# Fitting an antibody to a Vibrio iron-sulfur protein

The target, a 2Fe-2S cluster binding domain from Vibrio: MHTISLNNKQFTAEANDTILQAAEKAGESIYSECRGGFCGACKCKLKSGETIGVRDAIAFLPEGYVLACSVKANSNLVLELDY

The starting antibody Fv: VH: EVQLVQSGPELKKPGASVKVSCKASGYTRTFQITNWVRQAPGQGLEWMGWILTKNGQPTYADDFKGRFVFSLDTSVSTAYLQISSLKAEDTAVYYCERKPPISNWGQGTLVTVSS VL: DIQVTQSPSSLSASVGDRVTITCITSTDEYVEMNWYQQKPGKVPKLLISGDTFLQPGVPSRFSGSGSGTDFTLTISSLQPEDVATYYCLQLYGIIYTFGQGTKVEIK

Folding the sequences together gives this model.
């Protein structure tokens, strides 16, 4: 289990949760569409921490960003939404 | 409110072509994908593929590679499904679907292929 | 190649019964399951995304569970308005696959 801080709100991620799944279980909102790493809608800025991928994401991703639908927490994370 | 409105029913003969439209309205955010789903009479749902709004790049399920073509006209917020060389087994309701933030479905387009 | 098997194909239950519908994927790789309801003559409606996330406006008697290969939709207390066909939708990589459907009726 790891702690995720998203825009100053904290919640826990279970071992098999993607960031998106963990946010959803905690009642937090991350915009998503495909959930498959191909559309880019769920990108988040990774301010600190480590992630591990659950798939080979193909969407373009700016440096310092992760796709919430396509990674799990591999440490405690600090994330920021651009919106 | 947000809607996906599809073109009306089509009656076609084997060997013809059809083009189904799916127009989006009421959306305040540019969405990234449109899915296409088929349902033959009395049968289950079949996912046909998706098209990416960003670059018009389609992805097709294996059973839909060939005669099925997805396209976009972003100037009128419309996605298209074209089916060529129609066969009787293409008779179905065809849906467009977009997922954000709630899954939203078009009303379906019945395509009937009959001799 | 990658398949999803939904069971049962149909069931009949009384009002108030607990109903369980199962989808099993043929892959040991990561997948996510979504669940849809289609009432007769209506367009499908998303109930659950990401295995467990209940969509806004969906009654809390619906729940999703599972991980790995076995995924379950549960209706804790079946109601008359739940008469429908239910489908899982597997997301594997960039490909979605519907289960075969489960027709739920009241006896």

The site includes a loop from Y31 to A41, a helix carrying Q21, E24 and K25, and another loop around R55. Antibody residues are always marked heavy or light and numbered sequentially along each chain; unmarked residues are the target's. All structures and binding changes here are computed, and none has been confirmed by measurement.

Each mutant is built on the baseline, the best design so far.

## The E33 loop and the Q21 helix

The first mutant pairs heavy F31K with light E32T. The phenylalanine grazes Y31 and E33, while the glutamate hydrogen-bonds to Q21 and forms a salt bridge with R35. Predicted binding is far worse than the baseline's. No reliable pose emerges, though losing the charge opposite R35 is a plausible cause.

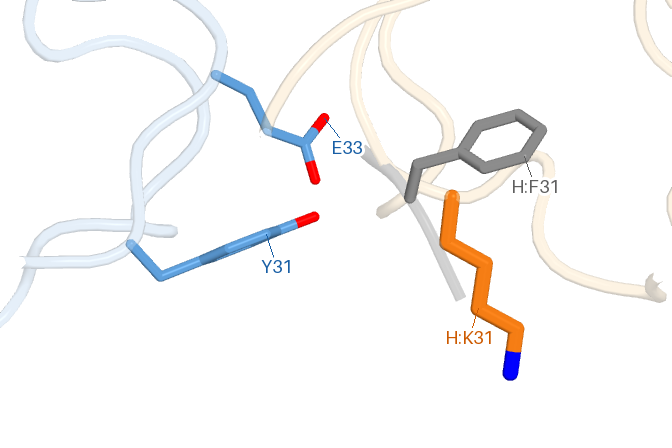
Heavy F31K near Y31 and E33, overlaid on the baseline pose, with the old side chain gray, the new one orange and target residues blue. Only one of the repeated predictions is pictured each time, with dashes for its possible hydrogen bonds; the text follows the consensus of the predictions, so the two can differ.

Next come heavy Q32Y and light T52L. The glutamine lies against E33 and C39 and makes a backbone hydrogen bond to E33; the threonine brushes K25. There is reason to expect much weaker binding. The placement is again uncertain, so crowding by the larger side chains is only a guess.

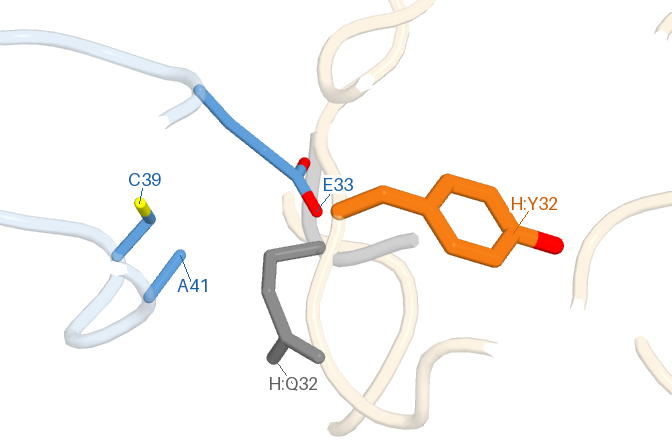
Heavy Q32Y with E33, C39 and A41, overlaid on the baseline pose.

Light E32N and light G50E alter the partner of R35 and a glycine whose backbone bonds to Q21. Bearing both, the antibody is predicted to bind far less strongly. It finds no convincing pose. Asparagine cannot form a salt bridge, and glutamate may not fit in the glycine's place.

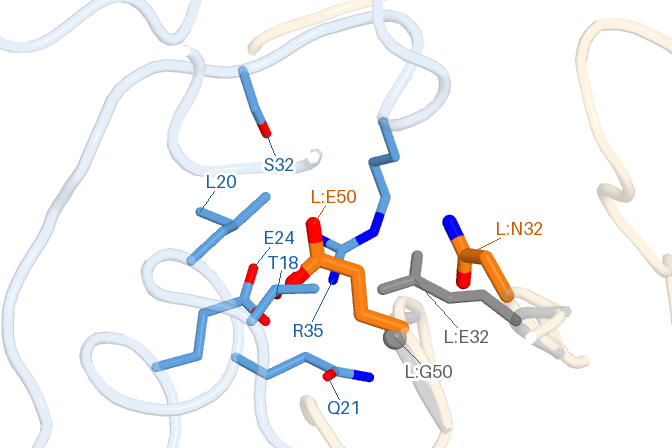
Light G50E and light E32N near Q21, E24 and R35, overlaid on the baseline pose.

Light Y30L and light D51I replace residues that hydrogen-bond to Q21, the tyrosine also resting on V54 and R55. As a result, much of the predicted affinity is lost. Leucine keeps only R55, isoleucine has no steady partner, and light G50 loses its bond too. Q21's amide probably needs polar company.

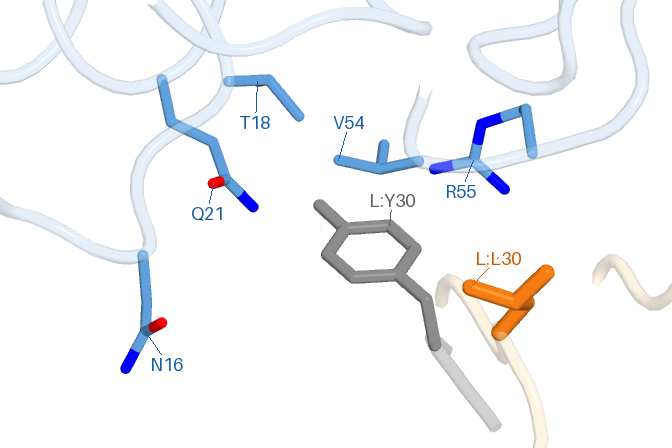
Light Y30L with T18, Q21, V54 and R55.

Heavy K54V swaps a lysine that skims F60, and light D51E lengthens the aspartate bonded to Q21. The pair would seem to leave modelled affinity lower. Valine makes no lasting contact. Glutamate still reaches Q21, but light G50's bond goes, perhaps because the longer side chain shifts the loop.

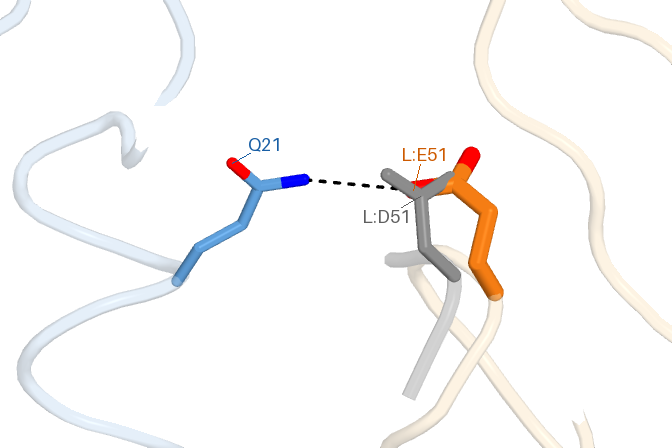
Light D51E beside Q21.

## Around E33 and R35

Heavy Q32P and heavy P100A change the glutamine bonded to E33 and a proline nestled against Y31 and E33. With these mutations, predicted binding weakens. Alanine preserves the old proline's contacts, but the new proline hardly meets E33. It lacks a backbone NH and restricts the loop's shape, which may explain the missing hydrogen bond.

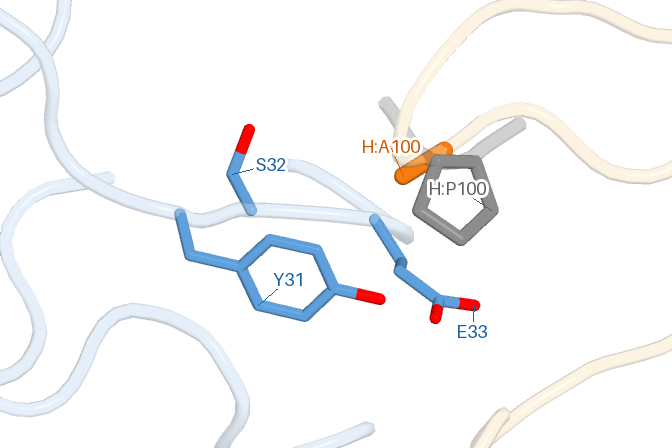
Heavy P100A with Y31, S32 and E33.

Light S49K and light L91Y both replace residues lying against R35. Computed binding falls far below the baseline's. Tyrosine still touches R35 and lysine gains a salt bridge with E24, but the lysine's positive charge also sits near R35. Repulsion, together with light G50's lost bond to Q21, may outweigh the gain.

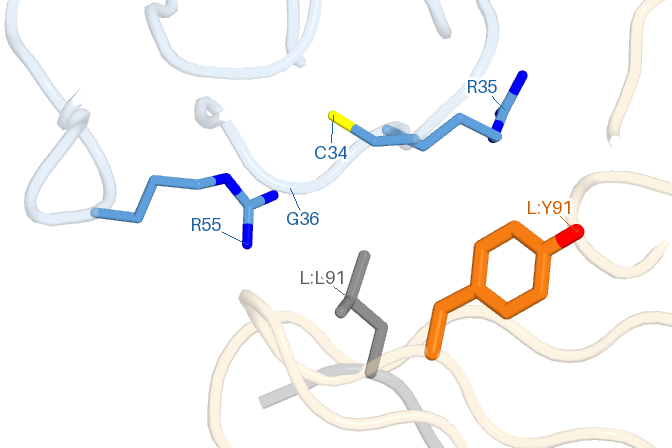
Light L91Y with C34, R35, G36 and R55.

Heavy F31L and light G93K sit at the fringe, where the phenylalanine grazes Y31 and E33 and the glycine skirts G36, F38 and R55. Binding is expected to be neither stronger nor weaker. Both replacements remain marginal, suggesting some room for variation, and the baseline stays.

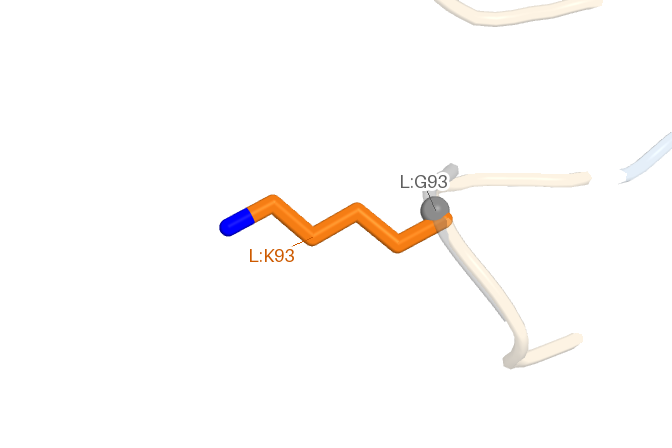
Light G93K, with no target residue close enough to draw.

Heavy F31Y adds a hydroxyl to that same ring, and heavy K99R replaces a lysine that only just reaches E33. Bearing these, the antibody is predicted to bind more strongly, and this mutant becomes the baseline. The tyrosine stays peripheral, while arginine settles against E33 and light Y30 trades R55 for T18. A broad, positive group plausibly suits the acidic E33, though neither mutation is tested alone.

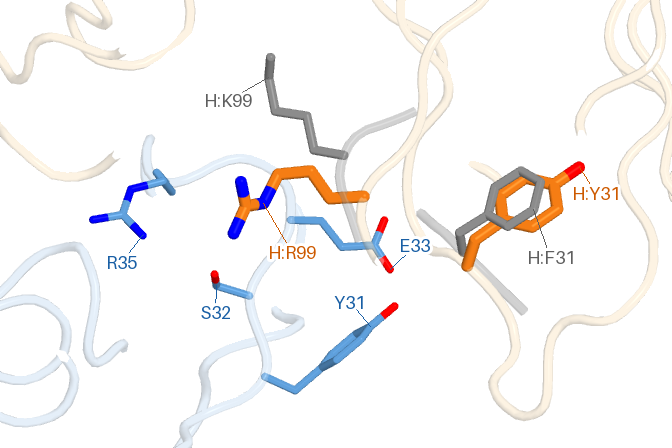
Heavy K99R and heavy F31Y with Y31, S32, E33 and R35.

Light E32D shortens the acid paired with R35, and light T52S trims the threonine near K25. Predicted affinity drops sharply as a result. The salt bridge survives and serine has no steady contact, while heavy I33 and heavy R99 lose packing on E33, and heavy L52 on F38. Perhaps the shorter acid pulls the antibody out of position: charge alone seems insufficient.

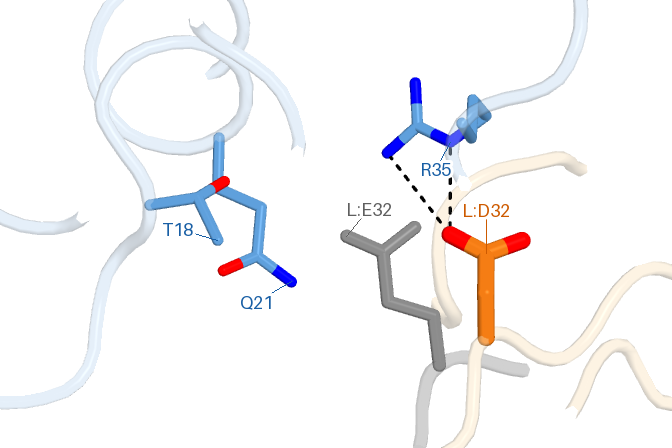
Light E32D with T18, Q21 and R35.

## The stretch from Y31 to A41

Heavy Q32Y returns, now with heavy P100I. In this baseline the glutamine bonds to E33 and contacts C39 and A41, and the proline rests on Y31. Modelled affinity appears to end up lower. Isoleucine spreads across Y31, S32 and E33, but tyrosine gives up the backbone bond, C39 and A41, and light G50 lets go of Q21. The ring may be too bulky here.

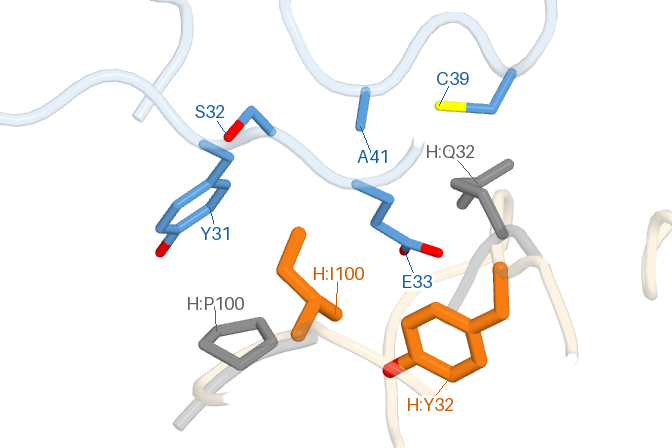
Heavy Q32Y and heavy P100I with Y31, S32, E33, C39 and A41.

Heavy I33N and heavy W50L replace residues that press on F38; the isoleucine also contacts C34 and bonds to E33 through its backbone. With both, predicted binding weakens greatly. No dependable pose is found, but a polar residue and a smaller one would likely cover F38's greasy ring poorly.

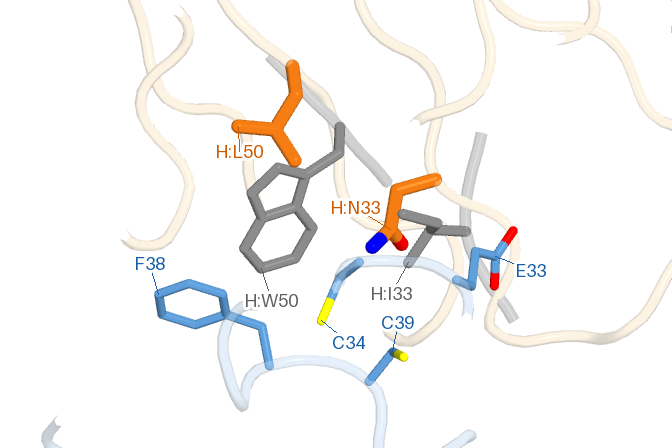
Heavy I33N and heavy W50L with E33, C34, F38 and C39.

Heavy I33V shortens that same isoleucine, and light G93N adds a side chain at the edge of G36, F38 and R55. Predicted binding is better than the baseline's, so both mutations carry forward. Valine keeps the backbone bond and F38, and meets C39 in place of C34. Asparagine hydrogen-bonds to R55, which light Y30 touches again. Either the hydrophobic fit or the new polar contact could be responsible.

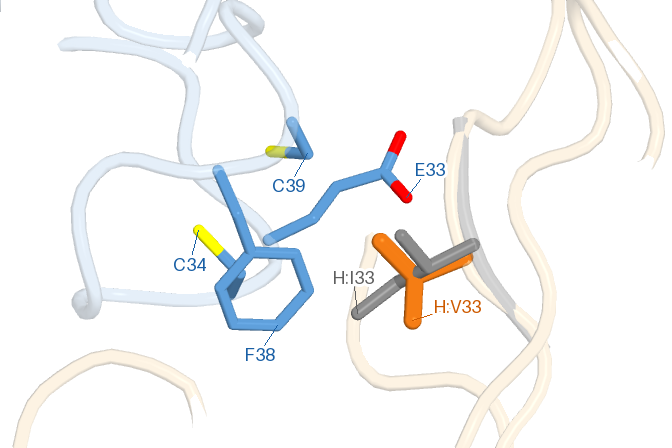
Heavy I33V with E33, C34, F38 and C39.

Heavy Q32A and heavy P100E revisit the glutamine on E33 and C39 and the proline on Y31 and E33. There is reason to expect weaker binding. Alanine loses the backbone bond and C39, perhaps being too small to steady the loop. Glutamate leaves Y31 for S32 and puts an acid beside the acidic E33.

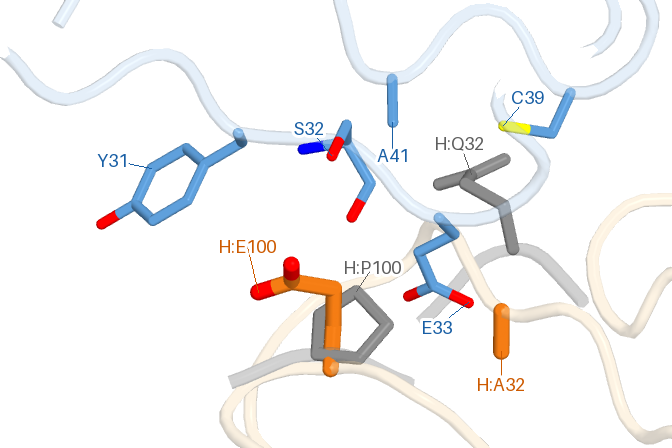
Heavy P100E and heavy Q32A with Y31, S32, E33, C39 and A41.

Heavy Q32L and heavy P100S replace the same pair, with the same starting contacts. This mutant is predicted to bind with about unchanged strength, and is not adopted. Leucine keeps the backbone bond and covers E33, C39 and A41, while serine hydrogen-bonds to Y31. Leucine is close to glutamine in size, so shape may matter more than polarity at heavy 32.

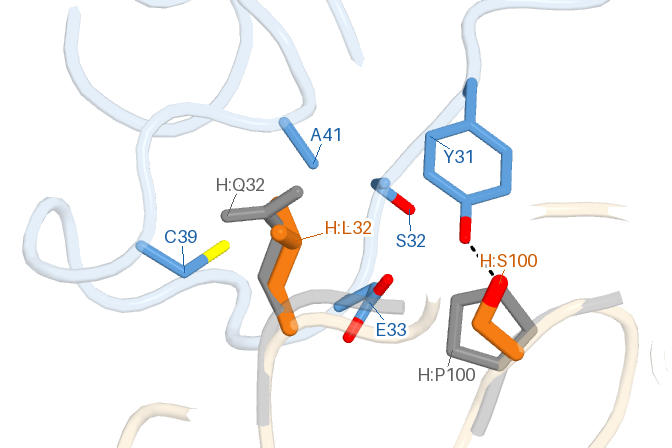
Heavy Q32L and heavy P100S with Y31, S32, E33, C39 and A41.

## The neighbors of F38 and R35

Heavy L52Y enlarges a leucine touching F38 and C39, and light S49H a serine at the margin of E24 and R35. Together they cost a great deal of predicted affinity. Histidine gains a hydrogen bond to E24, but tyrosine loses F38 and heavy V33 loses its backbone bond to E33. Added bulk may be prying the heavy chain away.

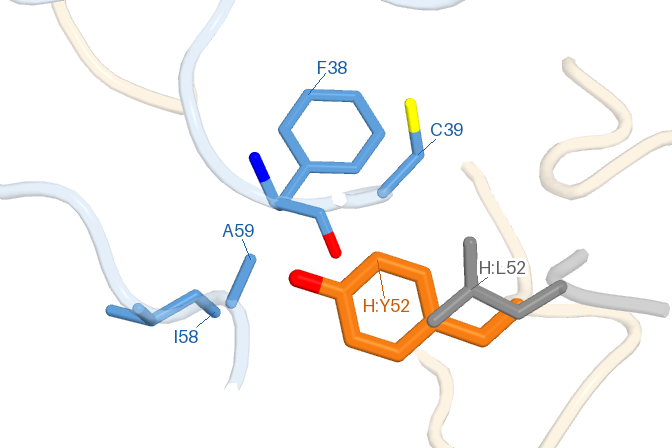
Heavy L52Y with F38, C39, I58 and A59.

Heavy W50V and light L91G shrink the tryptophan on F38 and the leucine on R35. They would seem to leave computed affinity far lower. Neither replacement holds a steady contact, and heavy V33 and light N93 lose packing on C39 and R55. Both mutations probably leave gaps in the interface.

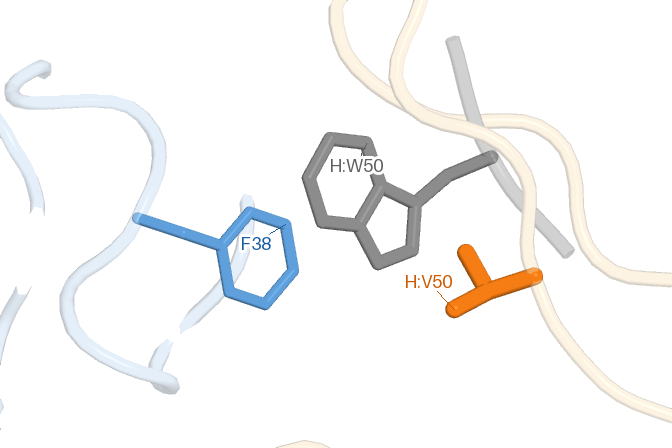
Heavy W50V beside F38.

## What the target wants

The best design carries heavy F31Y, I33V and K99R, plus light G93N. It is predicted to bind far better than the start, with a confidently modelled interface.

Its sequence: VH: EVQLVQSGPELKKPGASVKVSCKASGYTRTYQVTNWVRQAPGQGLEWMGWILTKNGQPTYADDFKGRFVFSLDTSVSTAYLQISSLKAEDTAVYYCERRPPISNWGQGTLVTVSS VL: DIQVTQSPSSLSASVGDRVTITCITSTDEYVEMNWYQQKPGKVPKLLISGDTFLQPGVPSRFSGSGSGTDFTLTISSLQPEDVATYYCLQLYNIIYTFGQGTKVEIK

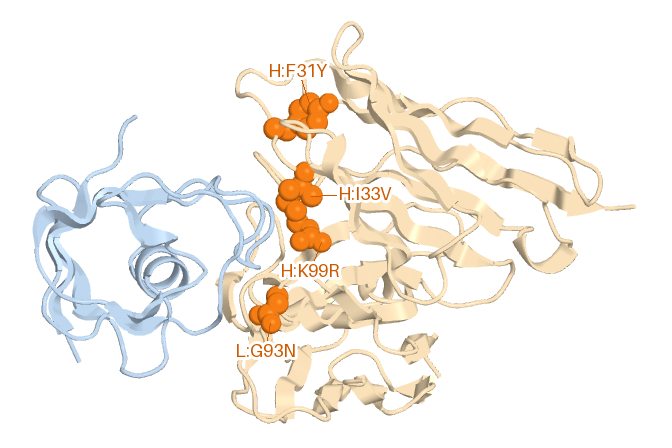
The final complex, with the target pale blue, the antibody pale orange and the mutated side chains as orange spheres.

Because the mutations come in pairs, individual preferences remain inferences. Around F38, the predictions favor hydrophobic cover: tryptophan at heavy 50, leucine at heavy 52 and a small branched residue at heavy 33, alongside light I94 and light Y96. At E33, they favor backbone hydrogen bonds from heavy 32 and 33, with glutamine or leucine at heavy 32 and arginine at heavy 99.

On the light chain, they favor glutamate at light 32 and leucine at light 91 for R35, and asparagine at light 93 for R55. Q21 seems best served by the polar network of light Y30, light E32, light G50 and light D51.

The predictions argue against stripping that network, shrinking heavy W50 or light L91, and putting proline, alanine or tyrosine at heavy 32. They also disfavor large residues at light 49, especially a positive one beside R35. A new contact seems to be worth little if established ones are lost in making it.